Student: The target is a polymerase beta nucleotidyltransferase domain-containing protein from Euryarchaeota: MDKKRVLESIGFILDGFDEIDLAYVFGSFLKRDDFHDIDLAIHLCREKSPYERFKFSGKVARDLEEGVEPRMEFDVRILNYAPVYFQYEVISNGIVVLERDQENRIDFEAHLISEYLDLKHMYDRLDRAFLARA

The starting nanobody, numbered sequentially along its chain, is: EVQLLESGGGEVQPGGSLRLSCAASGSISSTKYLSWYRQAPGKQREWVSTINRNGNTFYAESVKGRFTISRDNAKNTLYLQMSSLRAEDTAVYYCARSEGGSWRRPSGVDYWGQGTLVTVKP

Backbone model:
């Protein structure tokens, strides 16, 4: 399997969805040869209701399964509504397969890292306080 | 009701060039995927190239670097510029419209043209 060509086809297919302005592939596809599905995180340029999110993710997954050679299953997640810890994992370990505006991606990632670190500091303080009572 | 008509096929020497055209009966500006396929005698119809709504292109490995797909939305026309032609490129070439993600397989094509024959002489 030519993983570079698979990543190019993913980007080509995602480009066809105007709502997607940024996307990452992450997970086992990047690390192993024995994967069975591809983890994809997409960032949307406009809001969607929970029902719209479900329908949209399904449509994206179907288009990818049909257009990517060889045929593979996709686990498509919308980054906008995911927990900060998940978003951080994606930008830290993933590969960008679509970005419509590089400056917007850089700004998104910088803001996210700052938010993640603020949350980490808060949880670290709570953990220390809990352990100090022992 | 959507019609696609290919033209520009013919005979050519190895190493030669041809430009295929596909005229659509309606607007192609909103069409998500426009493709070329080909079918050699006795073989299955195979995908050659696709261009999406934004003008981005994707090619089969066998034609990458030799063929160029393009679209002219104002003229409702899809093109395939073929160069460095080889005997194995001999086939009937079809243009295709796909509204969904199945553009890479014949079963996912919504509308086919009638085809134009390209023959590369031995």
């Amino acid at each position: 399997m030519d993983k570079k060509r698979v990543l190019e086809s993913i980007g080509f297919i995602l480009d066809g969805f105007d709502e997607i302005d940024l996307a990452y592939v992450f997970g086992s596809f990047l690390k192993r040869d024995d994967f069975h599905d591809i983890d994809l995180a997409i960032h949307l340029c406009r809001e969607k209701s929970p029902y719209e999110r479900f329908k949209f993710s399904g449509k994206v997954a179907r288009d990818l399964e049909e257009g990517v050679e060889p045929r593979m299953e996709f686990d498509v997640r919308i980054l906008n509504y995911a927990p900060v810890y998940f978003q951080y994992e994606v930008i830290s370990n993933g590969i960008v397969v679509l970005e419509r505006d590089q400056e917007n991606r850089i700004d998104f990632e910088a803001h996210l890292i700052s938010e993640y670190l603020d949350l980490k500091h808060m949880y670290d303080r709570l953990d220390r306080a809990f352990l100090a009572r022992a | 009701e959507v019609q696609l008509l290919e033209s520009g096929g013919g005979e050519v020497q190895p190493g030669g060039s041809l430009r295929l055209s596909c005229a659509a009966s309606g607007s192609i500006s909103s069409t998500k995927y426009l493709s070329w396929y080909r079918q050699a005698p006795g073989k299955q119809r195979e995908w050659v190239s696709t261009i999406n709504r934004n003008g981005n292109t994707f090619y089969a490995e066998s034609v990458k670097g030799r063929f160029t797909i393009s679209r002219d939305n104002a003229k409702n026309t899809l093109y395939l510029q073929m160069s460095s032609l080889r005997a194995e490129d001999t086939a009937v070439y079809y243009c295709a419209r796909s509204e969904g993600g199945s553009w890479r397989r014949p079963s996912g094509v919504d509308y086919w043209g009638q085809g134009t024959l390209v023959t590369v002489k031995p």

Tutor: The structures and every shift in binding are computed predictions, with no measurement to confirm them.

Student: What happens with the binder mutations Tyr33 to Ile, Asn54 to Lys and Phe58 to Gln?

Tutor: This mutant is predicted to bind far more weakly. In the starting design, our baseline, Tyr33 in CDR1 and Phe58 in CDR2 rest against target Phe12, while Asn54 hydrogen-bonds to target Asp15. Losing the aromatic rings may matter, but the mutant has no reliable pose, and no single mutation can be blamed.

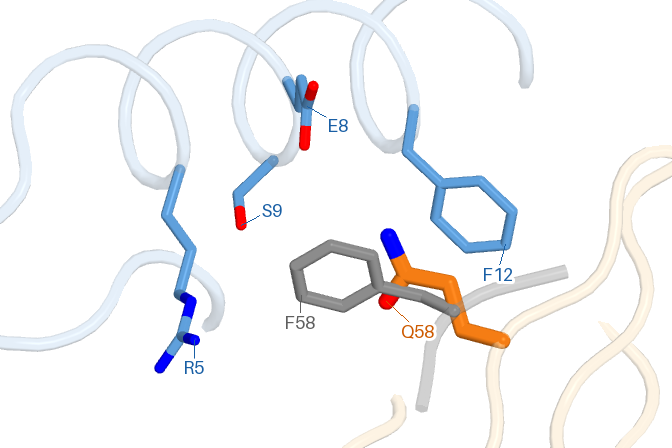
Binder Phe58 to Gln beside target Arg5, Glu8, Ser9 and Phe12, with the old side chain gray, the new orange and target residues blue. Dashes in these pictures mark polar contacts in a single prediction; some don't hold up in repeat predictions, and the text doesn't count them.

Student: And Arg53 to Tyr, in CDR2?

Tutor: That is expected to hurt badly. Arg53 forms a salt bridge with target Asp18, which neutral tyrosine cannot reproduce. The mutant cannot be placed confidently, suggesting that this charge pair helps anchor the loop.

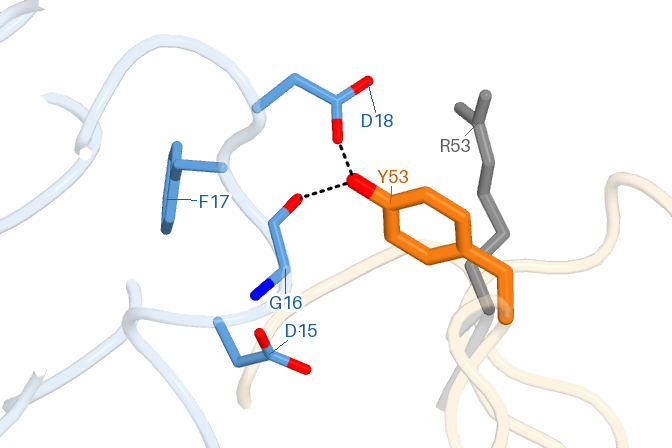
Binder Arg53 to Tyr near target Asp15 and Asp18.

Student: What about Arg53 to Leu, Asn56 to Ser and Gly101 to Gln?

Tutor: Together they greatly underperform in silico, with no dependable pose. In the baseline, Asn56 contacts target Phe12 and Asp15, and the backbone of Gly101 in CDR3 hydrogen-bonds to target Asp63. Losing Arg53 again could be enough, so the other mutations cannot be judged.

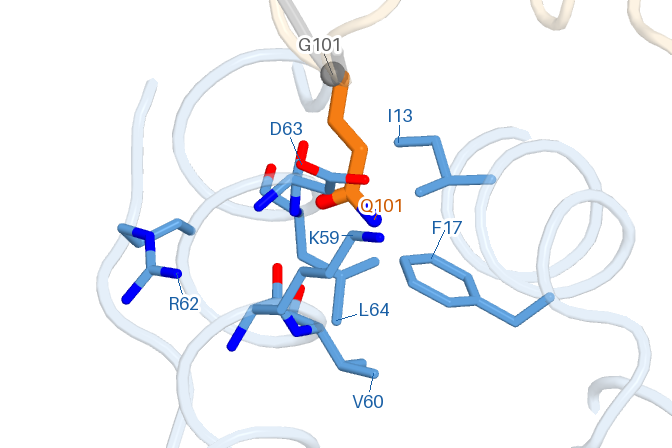
Binder Gly101 to Gln, overlaid on the baseline pose, near target Ile13, Lys59 and Asp63.

Student: How does Arg105 to Lys fare in CDR3?

Tutor: Predicted binding is essentially unchanged, so the baseline stays. Arginine only grazes target Glu66 and Arg71, and lysine, also positive, just brushes Glu69. Binder Arg53 gains a hydrogen bond to the target's Gly16 backbone, without evident benefit.

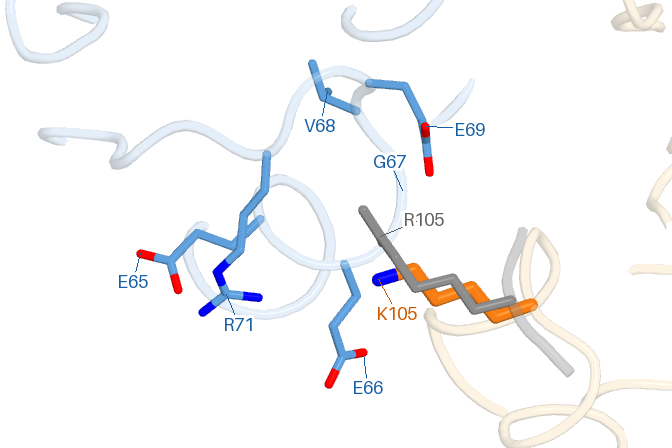
Binder Arg105 to Lys near target Glu66, Glu69 and Arg71.

Student: Suppose we combine Asn52 to Phe, Arg104 to Lys and Arg105 to Leu?

Tutor: That is predicted to weaken binding sharply. Asn52 in CDR2 lies against target Phe12 and hydrogen-bonds to Asp15, while Arg104 touches target Glu69 and Arg105 is peripheral. Bulky phenylalanine cannot make that hydrogen bond, a plausible cause, though the mutant's placement is uncertain and the effects are inseparable.

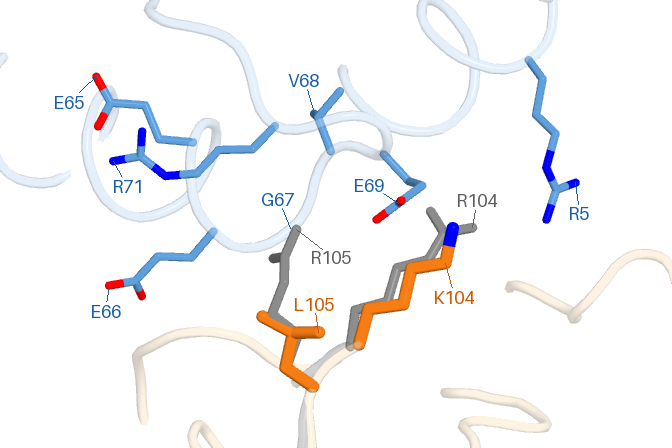
Binder Arg104 to Lys and Arg105 to Leu, overlaid on the baseline pose, near target Arg5, Glu66 and Glu69.

Student: What does Phe58 to Tyr do?

Tutor: The mutant is predicted to bind much more weakly. Phenylalanine spans Arg5, Glu8, Ser9 and Phe12 on a target helix. Tyrosine keeps only Ser9 and Phe12, although binder Tyr33 gains a hydrogen bond to the target's Ile13 backbone. The added hydroxyl may suit this surface poorly.

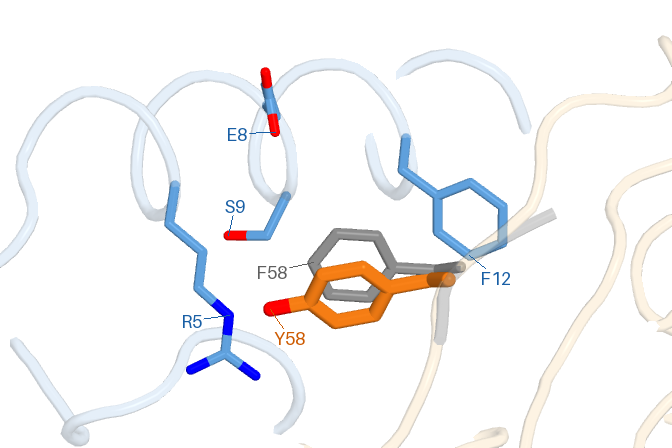
Binder Phe58 to Tyr beside target Arg5, Glu8, Ser9 and Phe12.

Student: And Thr50 to Asp, in CDR2?

Tutor: It underperforms severely in silico. Threonine sits against target Phe12, and with aspartate no trustworthy complex emerges. Burying a charge beside that nonpolar ring is probably costly.

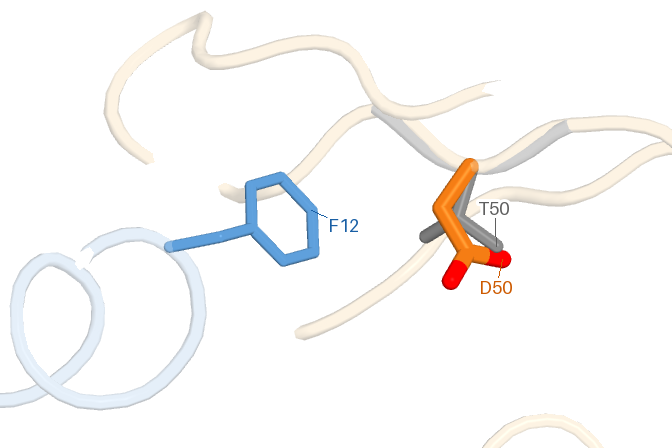
Binder Thr50 to Asp, overlaid on the baseline pose, beside target Phe12.

Student: What about Lys32 to Arg, in CDR1?

Tutor: This mutant is predicted to bind more tightly and becomes the baseline. Both side chains lie near the target's positive Lys59, but arginine also forms a salt bridge with target Asp63. Its longer reach and broad charged tip probably allow that pairing.

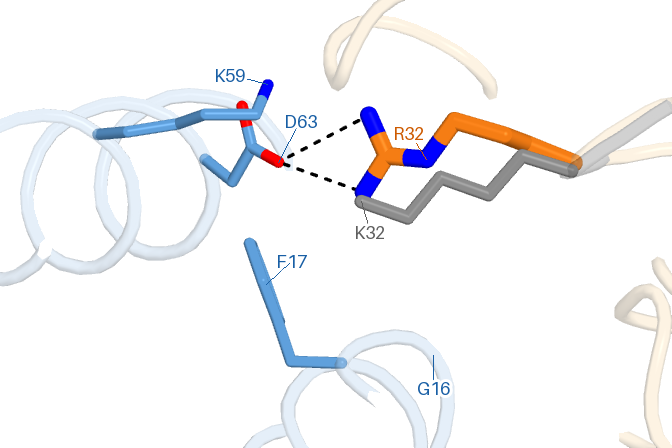
Binder Lys32 to Arg near target Lys59 and Asp63.

Student: From there, how does Asn54 to Arg do in CDR2?

Tutor: It performs about equally in silico and is not kept. Arginine retains the hydrogen bond to the target's Asp15 backbone, loses the one to its side chain, and forms a salt bridge with Asp18. It also meets target Arg100, where repulsion may offset the gain.

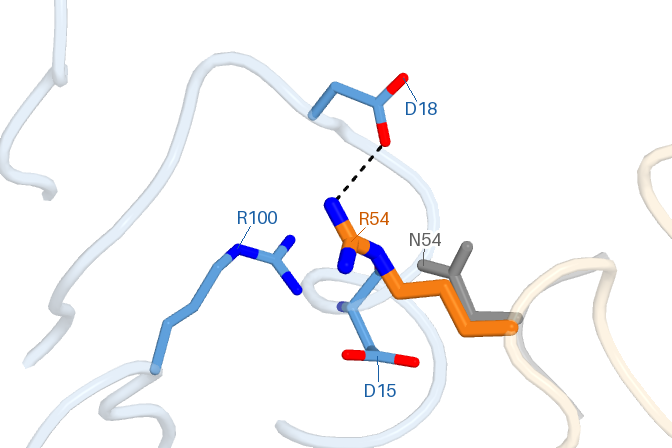
Binder Asn54 to Arg near target Asp15, Asp18 and Arg100.

Student: And Asn52 to His, Asn54 to Phe and Phe58 to Tyr together?

Tutor: They are expected to hurt greatly, and no convincing pose results. Both asparagines hydrogen-bond to target Asp15, and larger rings may disrupt that arrangement. However, Tyr58 has already fared poorly alone against the helix, so the cause stays unresolved.

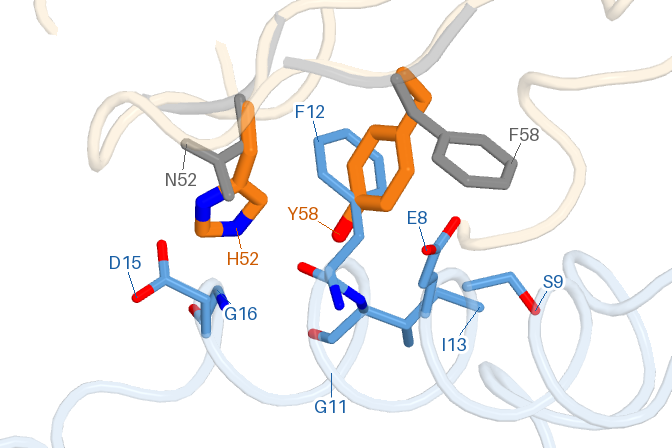
Binder Asn52 to His and Phe58 to Tyr, overlaid on the baseline pose, near target Ser9, Phe12 and Asp15.

Student: What about Asn56 to Ser by itself, in CDR2?

Tutor: It is predicted to strengthen binding and joins the baseline. Serine keeps the contact with target Phe12 and the hydrogen bond to Asp15, and now nestles against Asp15 too. Binder Asn54 trades its bond to the Asp15 side chain for one to target Asp18. The smaller residue may let the loop settle better, a benefit hidden in the earlier triple mutant.

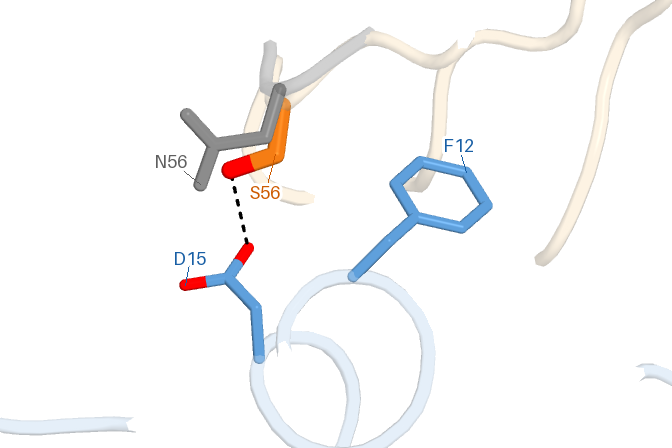
Binder Asn56 to Ser beside target Phe12 and Asp15.

Student: How about Tyr59 to Arg in CDR2, with Ser102 to Tyr and Arg104 to Asn in CDR3?

Tutor: This mutant outperforms the baseline in silico and replaces it. Position 59 keeps its backbone hydrogen bond to target Arg5. Tyr102 leans on target Glu66, where serine made a hydrogen bond. Asn104 still bonds to the target's Gly67 backbone, giving up contact with Glu69 but removing a positive charge near Arg5. Binder Lys64 also leaves Arg5's vicinity and loses a salt bridge with target Glu8. Reduced repulsion may contribute, but no mutation earns individual credit.

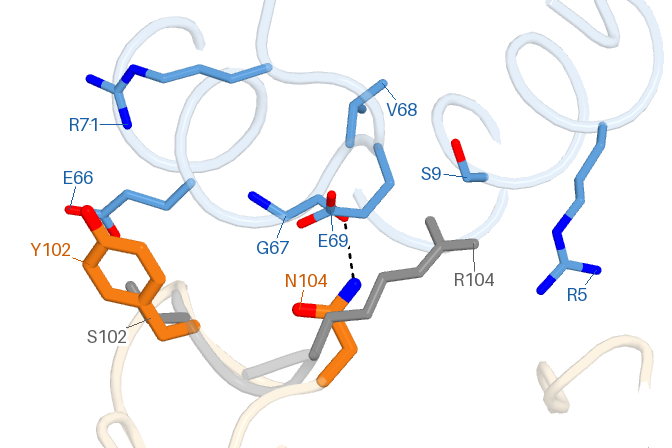
Binder Arg104 to Asn and Ser102 to Tyr near target Arg5, Glu66, Gly67 and Glu69.

Student: What follows from Asn52 to Leu, Arg53 to Glu and Phe58 to Trp?

Tutor: Binding is predicted to weaken drastically, with no credible placement. Leucine cannot replace Asn52's hydrogen bonds to target Asp15 and the Phe12 backbone. Glutamate would repel Arg53's partner, target Asp18, and tryptophan may crowd the helix where Phe58 rests. Any of these could contribute.

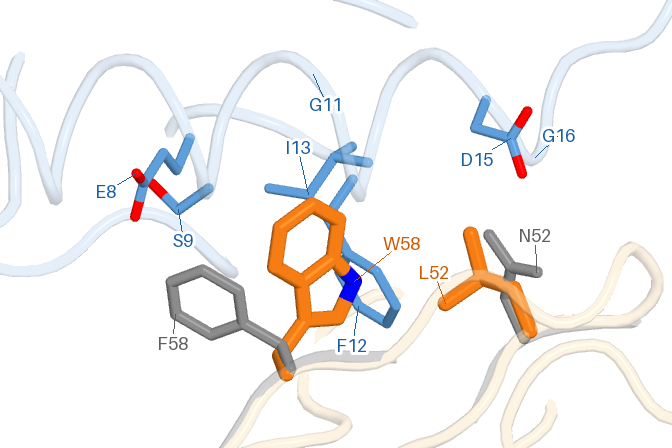
Binder Phe58 to Trp and Asn52 to Leu, overlaid on the baseline pose, near target Ser9, Phe12 and Asp15.

Student: And Phe58 to Asn?

Tutor: That is expected to hurt. Of the ring's contacts along the helix, only target Phe12 remains, suggesting that small, polar asparagine covers too little surface. Binder Arg59 and Asn104 lose their hydrogen bonds to the target, although Trp103 gains one to the target's Gly67 backbone.

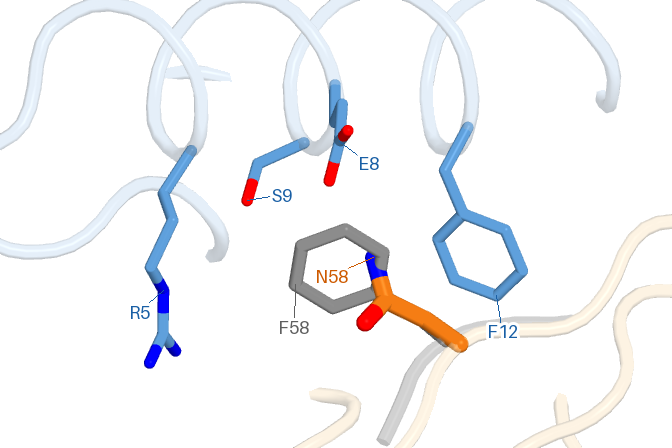
Binder Phe58 to Asn beside target Arg5, Glu8, Ser9 and Phe12.

Student: How does Phe58 to Tyr behave on the current baseline?

Tutor: It is predicted to bind more weakly, though the drop is milder than before. This time tyrosine preserves the ring's packing and adds hydrogen bonds to the backbone and side chain of target Arg5. The contacts do not explain the loss.

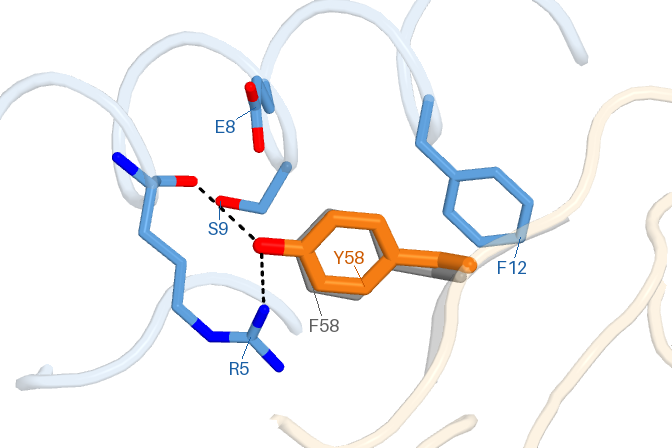
Binder Phe58 to Tyr with target Arg5, Glu8, Ser9 and Phe12.

Student: And Asn52 to Leu alone?

Tutor: It underperforms heavily in silico, leaving the pose uncertain. Leucine is similar in size but lacks the amide that bonds to target Asp15 and the Phe12 backbone, so those polar contacts appear important.

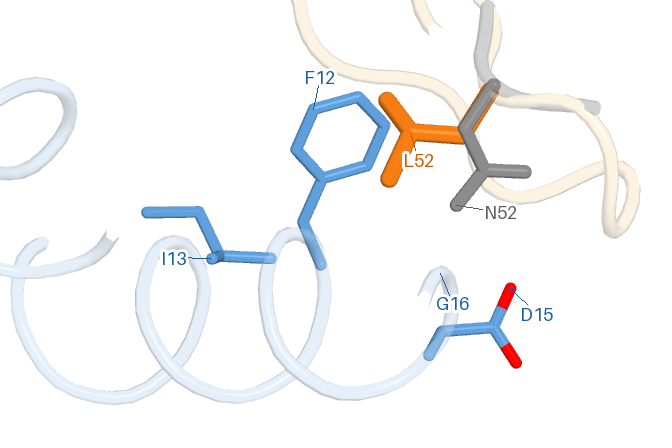
Binder Asn52 to Leu, overlaid on the baseline pose, near target Phe12 and Asp15.

Student: Which design comes out best overall?

Tutor: The one carrying Lys32 to Arg, Asn56 to Ser, Tyr59 to Arg, Ser102 to Tyr and Arg104 to Asn. It has a confidently modelled interface and is predicted to bind far more tightly than the start: EVQLLESGGGEVQPGGSLRLSCAASGSISSTRYLSWYRQAPGKQREWVSTINRNGSTFRAESVKGRFTISRDNAKNTLYLQMSSLRAEDTAVYYCARSEGGYWNRPSGVDYWGQGTLVTVKP

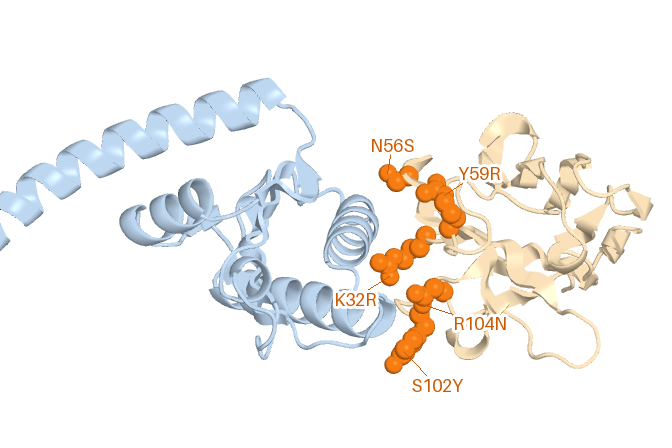
The whole final complex, with the target pale blue, the binder pale orange and side chains that differ from the start as orange spheres.

Student: What does this target want from a binder?

Tutor: The predictions favor surrounding target Phe12 with uncharged binder residues: Tyr33, Thr50, Trp103 and Phe58, which beats both tyrosine and asparagine. Beside that patch, they favor small hydrogen-bonding residues, Asn52 and Ser56, at target Asp15, and arginines at binder positions 53 and 32 to pair with target Asp18 and Asp63. Arg59, Tyr102 and Asn104 are favored as a set, while position 54 tolerates arginine and 105 tolerates lysine. The predictions argue against aspartate at 50, a hydrophobic residue at 52, losing the positive charge at 53, or replacing Phe58, even when the replacement offers extra hydrogen bonds.